Substitutions in a minibinder against a bacterial Death-on-curing family protein

The target was a bacterial Death-on-curing family protein: MMPLQSYGGEDLYPTIIDKAARLAFGLINNHPFIDGNKRIGTHAMLVFLALNDVELSYGDDELIDVIMSVAAGETNEKALRAWISSH

The starting design was a 91-residue minibinder: NEENERILEKLLRFIAEQVIDPIGKAILFGIVLAAFEDPEADLKESLRRAKEFLEKVPEIEEVKKMSPEVRENVIKAAKELIKKIDELLSQ

The two are predicted to dock like this:
Amino acid sequence: MMPLQSYGGEDLYPTIIDKAARLAFGLINNHPFIDGNKRIGTHAMLVFLALNDVELSYGDDELIDVIMSVAAGETNEKALRAWISSH
Amino acid sequence: NEENERILEKLLRFIAEQVIDPIGKAILFGIVLAAFEDPEADLKESLRRAKEFLEKVPEIEEVKKMSPEVRENVIKAAKELIKKIDELLSQ
Repeated sequence: MMPLQSYGGEDLYPTIIDKAARLAFGLINNHPFIDGNKRIGTHAMLVFLALNDVELSYGDDELIDVIMSVAAGETNEKALRAWISSH
Repeated sequence: NEENERILEKLLRFIAEQVIDPIGKAILFGIVLAAFEDPEADLKESLRRAKEFLEKVPEIEEVKKMSPEVRENVIKAAKELIKKIDELLSQ
């Protein structure tokens, strides 16, 4: 079975991806951490996806670039969600 | 280093056992993993970083958006992690 399929035919996959994007975006940009916002957001997102059997396909440089783009305000939550969905 | 990995595993296991909500669990895992990201860092340095991050948990917007019960569970787990960290730092 593909790990991204909804249980019982429900539409859980889009909800899981949306939650992951919101989590990452919030922790990277809206968190009160002085240092480590990017690292915390990255790890939390990846752990959340792993807890839901979602594995992303990306190169290390690609992940770093998208996270830095979010932190710089160059990528919004919707675009981050699209990035996760396409990987 | 092996000591950092042993302590990291204990903290992660505590989170897995005490936090029910997947978002809350992911947040606390992310904090602890980020604090221990450099395996060559001194254990006390990693613990101090983890404590600093954990103290900010109630200020996280994603935590504030949680239902009161879930939010209380996450904040309580963060406080207990801080207590464990303080005990380790006092050694």

Every structure here was computed, and every outcome rested on a predicted score for the interface, with nothing measured.

Round 1 put lysine in place of Ala26 and asparagine in place of Gly30, both in the binder's second helix, and the variant came out far behind the starting design in the prediction. Ala26 had rested against target Phe48, while Gly30 had just grazed target Ile40, His43 and Ala44. No reliable pose emerged. Larger side chains probably crowded this face, though neither substitution could be blamed alone.

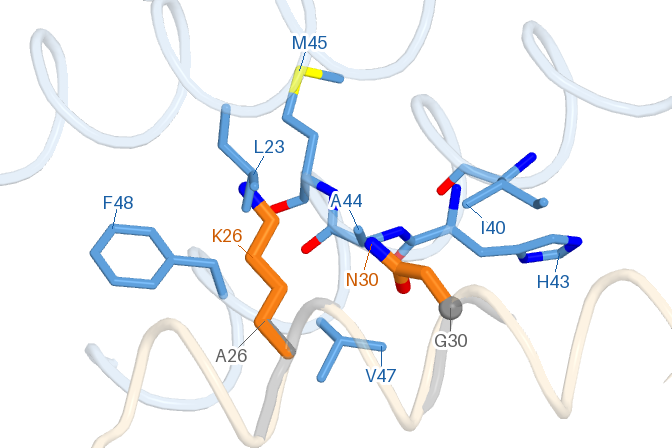
Lysine in place of Ala26 and asparagine in place of Gly30, laid onto the earlier pose near target Ile40, Ala44 and Phe48, with old side chains gray, new ones orange and target residues blue. These views use one predicted model apiece and draw its polar contacts as dashes; the text counts only contacts that most of the models share.

In round 2, leucine in place of Ile27, in the same helix, was inferior by the score. Isoleucine had touched target Leu23, whereas leucine met target Leu27, and binder Ala26 picked up target Val47. Since the two side chains are equal in size, the loss probably reflected their different branching.

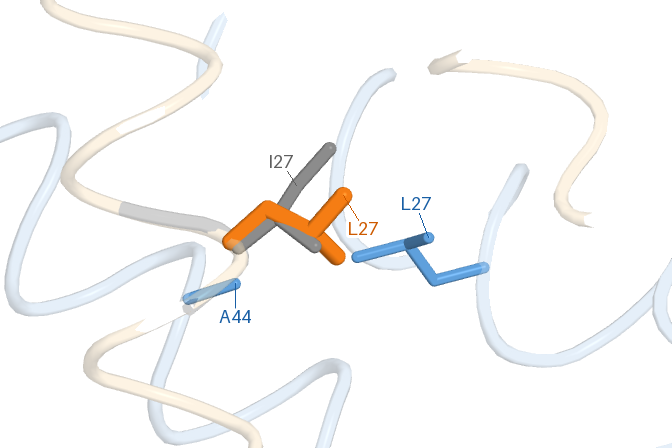
Leucine in place of Ile27 near target Leu27 and Ala44, with the old binder laid onto the new pose.

Phenylalanine in place of Gly30, in round 3, was far inferior by the score. The binder could no longer be placed with confidence. Glycine, having no side chain, presumably let the helix lie close over target Ile40, His43 and Ala44, leaving no room for a ring, or perhaps even for the earlier asparagine.

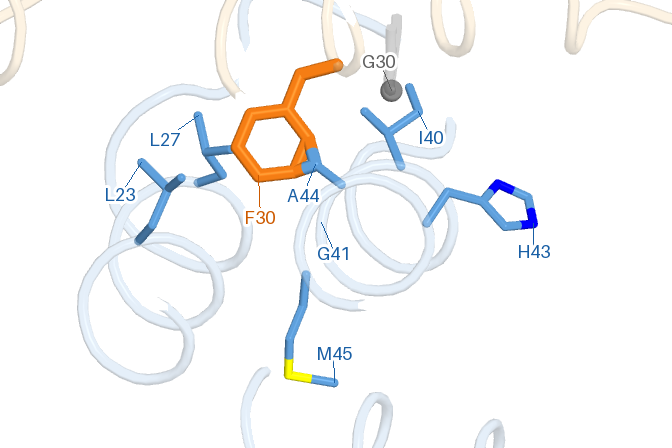
Phenylalanine in place of Gly30, with target Ile40, His43 and Ala44.

Round 4 tried glycine in place of Ile23, in the second helix, and came out far behind in the prediction. Isoleucine had nestled against target Leu23 and Phe48; glycine kept only a glancing contact with Phe48. The likely cost was lost hydrophobic packing, and glycine's flexibility may also have loosened the helix.

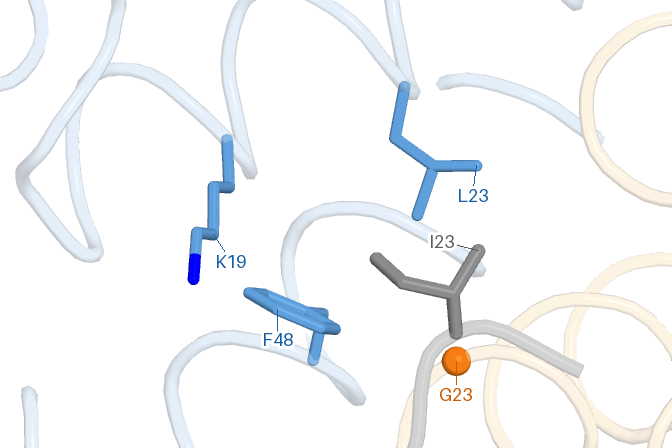
Glycine in place of Ile23, with target Lys19, Leu23 and Phe48.

With leucine in place of Pro22, also in the second helix, round 5 came out far ahead in the prediction. Both residues leaned on target Phe48, so the contacts alone did not explain the gain. Leucine may have covered the ring more fully, or steadied the helix by restoring the backbone amide hydrogen that proline lacks. This variant replaced the starting design as the running best.

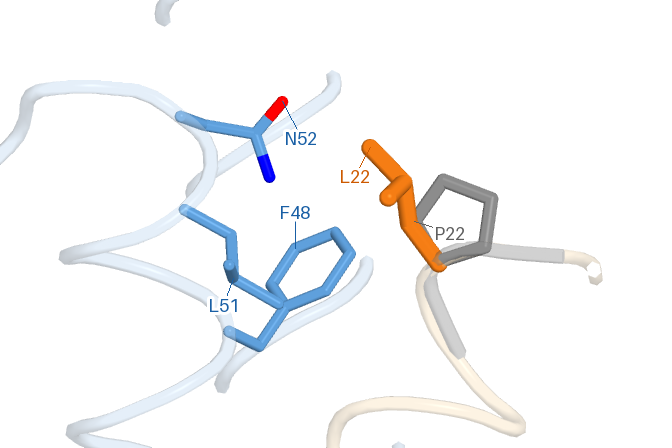
Leucine in place of Pro22, with target Phe48, Leu51 and Asn52.

Round 6 combined tyrosine in place of Phe53, in the third helix, with valine in place of Ile60, in the following loop, and was superior by the score. Phe53 had contacted target Phe33, Gly36 and Ile40. Tyrosine lay against target Phe33, Asp35 and Ile40 and formed a hydrogen bond to Asp35. Valine kept isoleucine's contacts with target Leu27 and Pro32 but gave up Phe33. Binder Arg49 also no longer sat near the like charge of target Arg39. Adding a polar partner while keeping the aromatic packing plausibly helped, but neither substitution was tested alone. Both joined Leu22 in the running best.

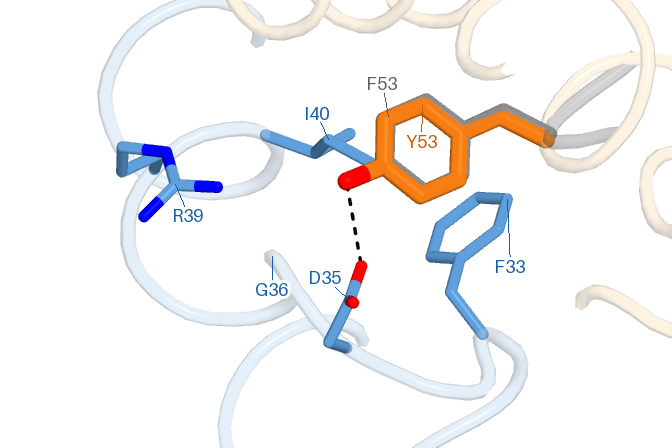
Tyrosine in place of Phe53, with target Phe33, Asp35 and Ile40.

Methionine in place of Phe29, in the second helix, and lysine in place of Glu62, in the fourth, left round 7 far behind in the prediction. The original residues had touched target Val47 and Leu23, respectively. With no dependable pose, the loss of the ring could not be separated from the charge reversal.

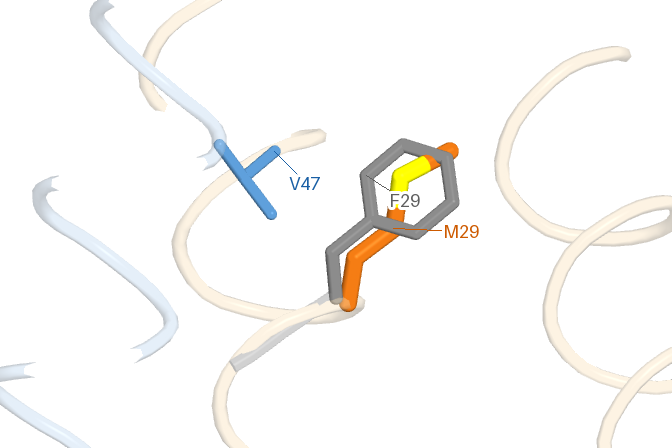
Methionine in place of Phe29, laid onto the earlier pose beside target Val47.

In round 8, lysine in place of Asn4, in the first helix, was about level by the score. Neither residue made lasting contact with the target. The salt bridge from binder Glu37 to target Arg39 disappeared, hinting that the prediction depended little on it. The substitution was not kept.

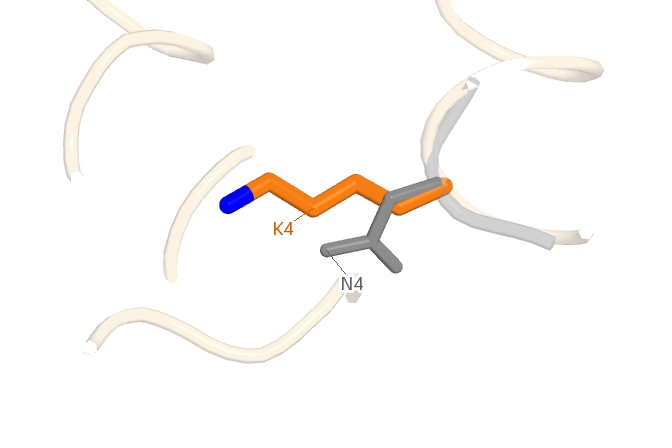
Lysine in place of Asn4, with no target residue near enough to be drawn.

Round 9 placed lysine in place of Tyr53 and was far inferior by the score. The model gave no trustworthy pose. Lysine might in principle have paired with target Asp35, but a flexible, charged chain was probably a poor replacement for a ring lying against target Phe33 and Ile40.

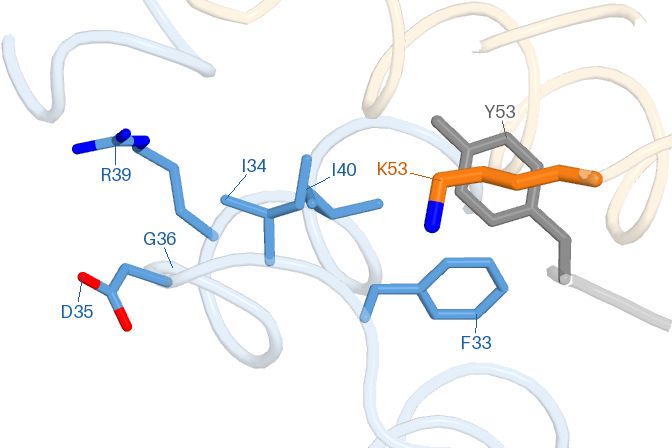
Lysine in place of Tyr53, with target Phe33, Asp35, Arg39 and Ile40.

Phenylalanine in place of Leu22 and valine in place of Gly30, paired in round 10, came out far behind in the prediction. Leu22 had lain against target Phe48, and Gly30 close to target Ile40, His43 and Ala44; the new arrangement was uncertain. Round 3 made crowding at binder position 30 the natural suspect, although phenylalanine at 22 could have contributed.

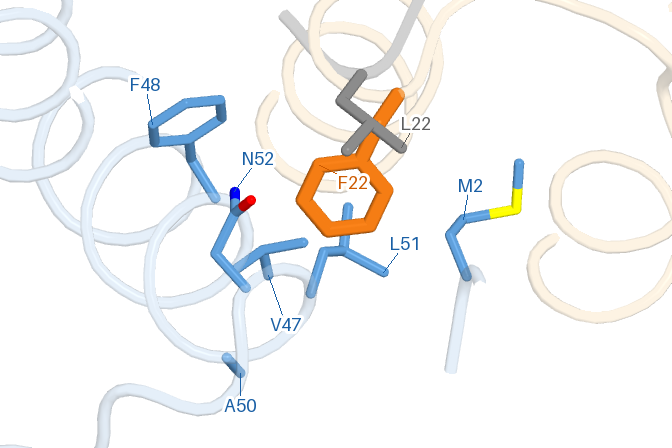
Phenylalanine in place of Leu22, laid onto the earlier pose near target Val47, Phe48 and Leu51.

Round 11 brought valine in place of Ile31, in the second helix, together with lysine in place of Tyr53, and proved far inferior by the score. Both original residues had pressed against target Phe33 and Ile40, and the variant had no convincing pose. Lysine alone had already caused a large drop, so little could be learned about valine.

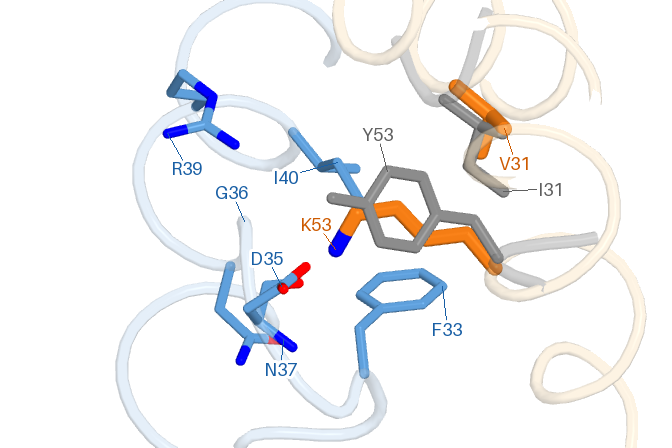
Valine in place of Ile31 and lysine in place of Tyr53, laid onto the earlier pose near target Phe33, Asp35 and Ile40.

With glutamate in place of Leu33, in the second helix, round 12 fell far behind in the prediction. Leucine had rested on target His43. Glutamate found no stable partner, and the binder adopted a different pose. The cost of stripping water from a carboxylate may have disfavored the original arrangement.

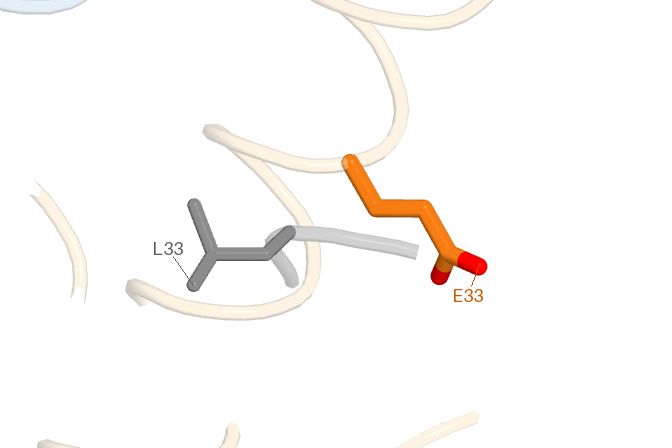
Glutamate in place of Leu33, with the old binder laid onto the new pose and no target residue near enough to be drawn.

In round 13, serine in place of Ala26 and phenylalanine in place of Glu37, both in the second helix, were together far inferior by the score. Ala26 had fitted against target Ala44 and Phe48, and Glu37 had formed the salt bridge with target Arg39. No reliable pose remained. A hydroxyl in a nonpolar spot or a bulky ring beside the arginine could have been responsible; round 8 suggested that losing the bridge was not the whole explanation.

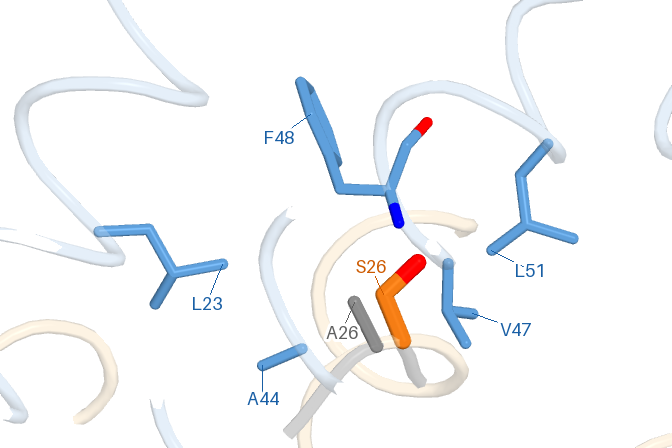
Serine in place of Ala26, laid onto the earlier pose near target Ala44, Val47 and Phe48.

Round 14 tested arginine in place of Ala34, in the second helix, with alanine in place of Glu52, in the third, and came out far behind in the prediction. Ala34 had been tucked against target Arg39 and Ile40, while Glu52 had only brushed target Ile34. A long, positive side chain next to Arg39 seemed the likelier problem, but the pose was uncertain and neither substitution was isolated.

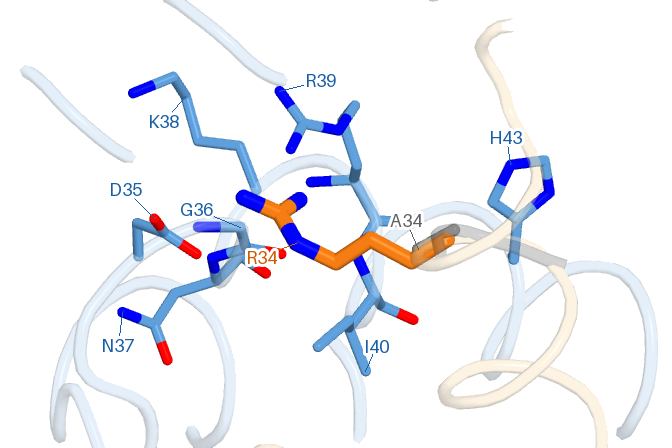
Arginine in place of Ala34, laid onto the earlier pose near target Arg39, Ile40 and His43.

Tyrosine in place of Ile23 made round 15 far inferior by the score. Tyrosine retained target Leu23 and Phe48 and reached target Lys19. Binder Phe29, Lys56 and Val60 gained contacts with target Leu51, Pro32 and Phe33, respectively. However, binder Leu22 lost target Phe48, binder Lys25 lost target Leu51, and binder Ala26 lost target Ala44. The larger ring apparently unseated its neighbors, which, alongside the glycine result, suggested a site suited to a medium-sized side chain.

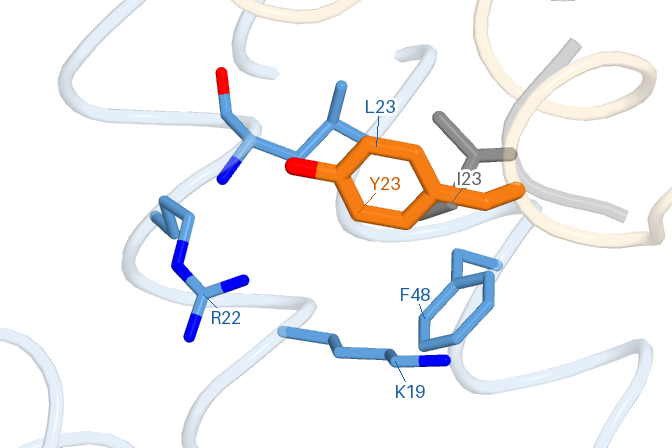
Tyrosine in place of Ile23, with target Lys19, Arg22, Leu23 and Phe48.

In round 16, phenylalanine in place of Ile31 came out behind in the prediction. Isoleucine had touched target Phe33 and Ile40, whereas the ring kept only Ile40. The hydrogen bond from binder Tyr53 shifted to the backbone of target Asp35, and binder Ala26 and Val60 lost target Ala44 and Leu27, respectively. The extra bulk seemed to disturb the fit well beyond its own site.

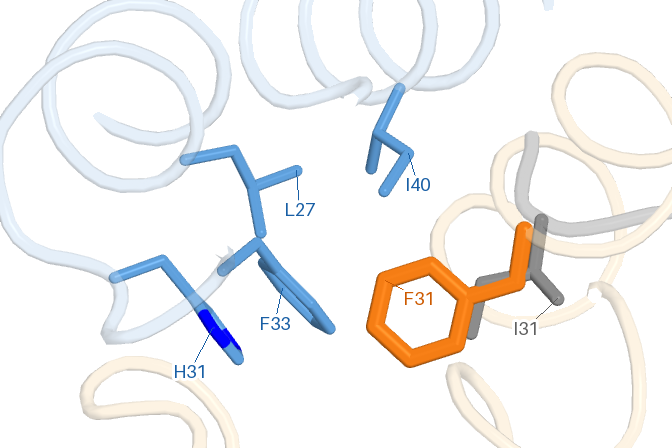
Phenylalanine in place of Ile31, with target Leu27, His31, Phe33 and Ile40.

Round 17, with leucine in place of Tyr53, was far inferior by the score. No pose could be assigned with confidence. Leucine offered neither a ring for target Phe33 and Ile40 nor a hydroxyl for target Asp35. Since phenylalanine had supported the interface earlier, the missing ring probably mattered more.

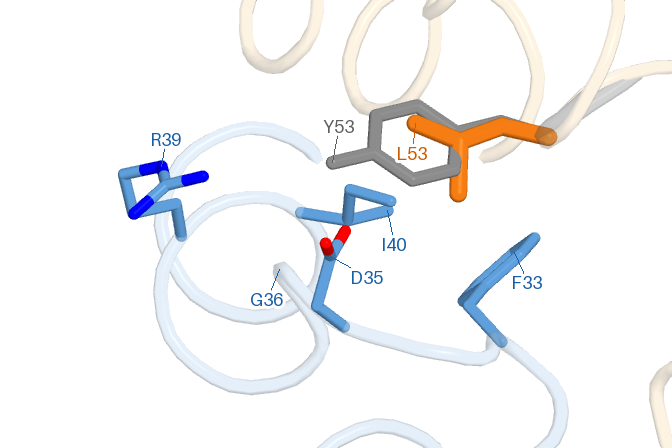
Leucine in place of Tyr53, laid onto the earlier pose near target Phe33, Asp35 and Ile40.

Tyrosine in place of Phe29 and glutamate in place of Lys56, the latter in the third helix, left round 18 roughly even in the prediction. The two positions still met target Val47 and Phe33, respectively, while binder Val60 traded target Leu27 for Phe33. Position 56 may have packed through its methylene groups, with charge mattering little. The running best was unchanged.

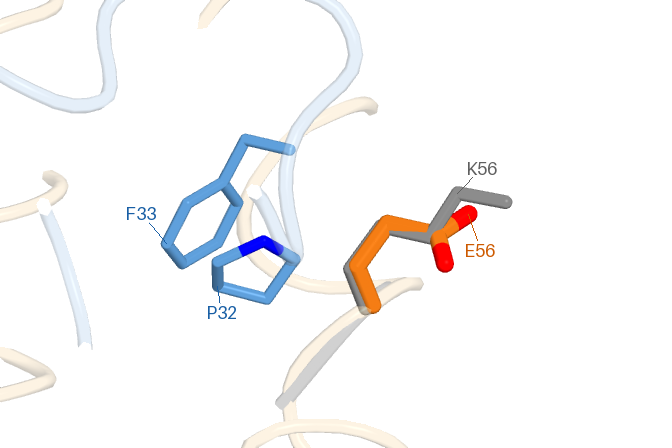
Glutamate in place of Lys56, with target Pro32 and Phe33.

Round 19 joined leucine in place of Tyr53 with leucine in place of Glu62 and came out far behind in the prediction. Tyr53 had engaged target Phe33, Asp35 and Ile40, and Glu62 had touched target Leu23. The variant lacked a credible pose, as in round 17, so a nonpolar residue at 62 did not compensate for removing the tyrosine.

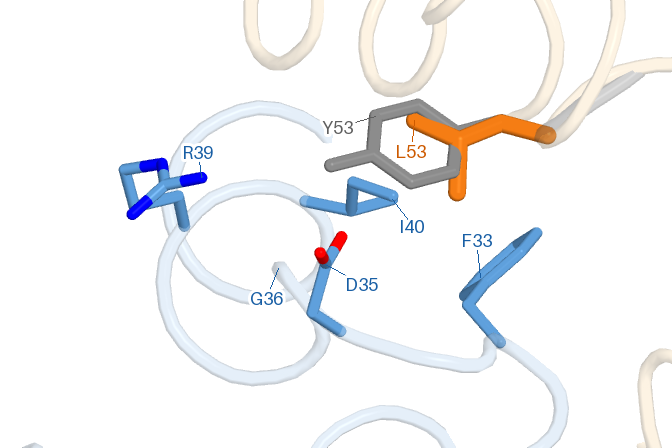
Leucine in place of Tyr53, laid onto the earlier pose beside target Phe33, Asp35, Gly36 and Ile40.

The overall best was the design from round 6, carrying leucine in place of Pro22, tyrosine in place of Phe53 and valine in place of Ile60. It was far superior to the start by the score, and its interface was predicted with confidence.

Its sequence was: NEENERILEKLLRFIAEQVIDLIGKAILFGIVLAAFEDPEADLKESLRRAKEYLEKVPEVEEVKKMSPEVRENVIKAAKELIKKIDELLSQ

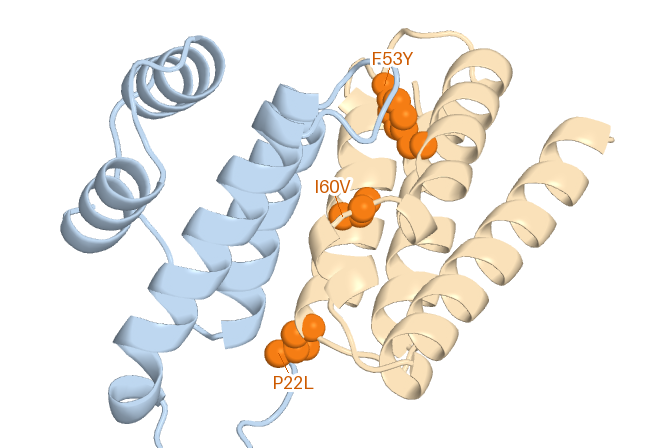
The whole final complex, with the target pale blue, the binder pale orange, and binder Leu22, Tyr53 and Val60 as orange spheres.

Against this target, the predictions favored a closely fitting, mostly hydrophobic second helix. They preferred leucine at binder position 22 against target Phe48, and isoleucine at 23, 27 and 31 over the surface formed by target Leu23, Phe48, Phe33 and Ile40. Binder Leu33 suited target His43, and either phenylalanine or tyrosine at 29 appeared acceptable against target Val47. Between these, the best design kept small residues at binder Gly30, Ala26 and Ala34, although the evidence for the alanines came only from paired substitutions.

On the third helix, the predictions favored an aromatic ring at 53 against target Phe33 and Ile40, with the best result coming from tyrosine, hydrogen-bonded to target Asp35, together with valine at 60. The charge at binder 56 and the salt bridge from binder Glu37 seemed less important. The changes to avoid, by the predictions, were bulk at 30, a much smaller or larger residue at 23, leucine at 27, a ring at 31, a negative charge at 33, and loss of the ring at 53.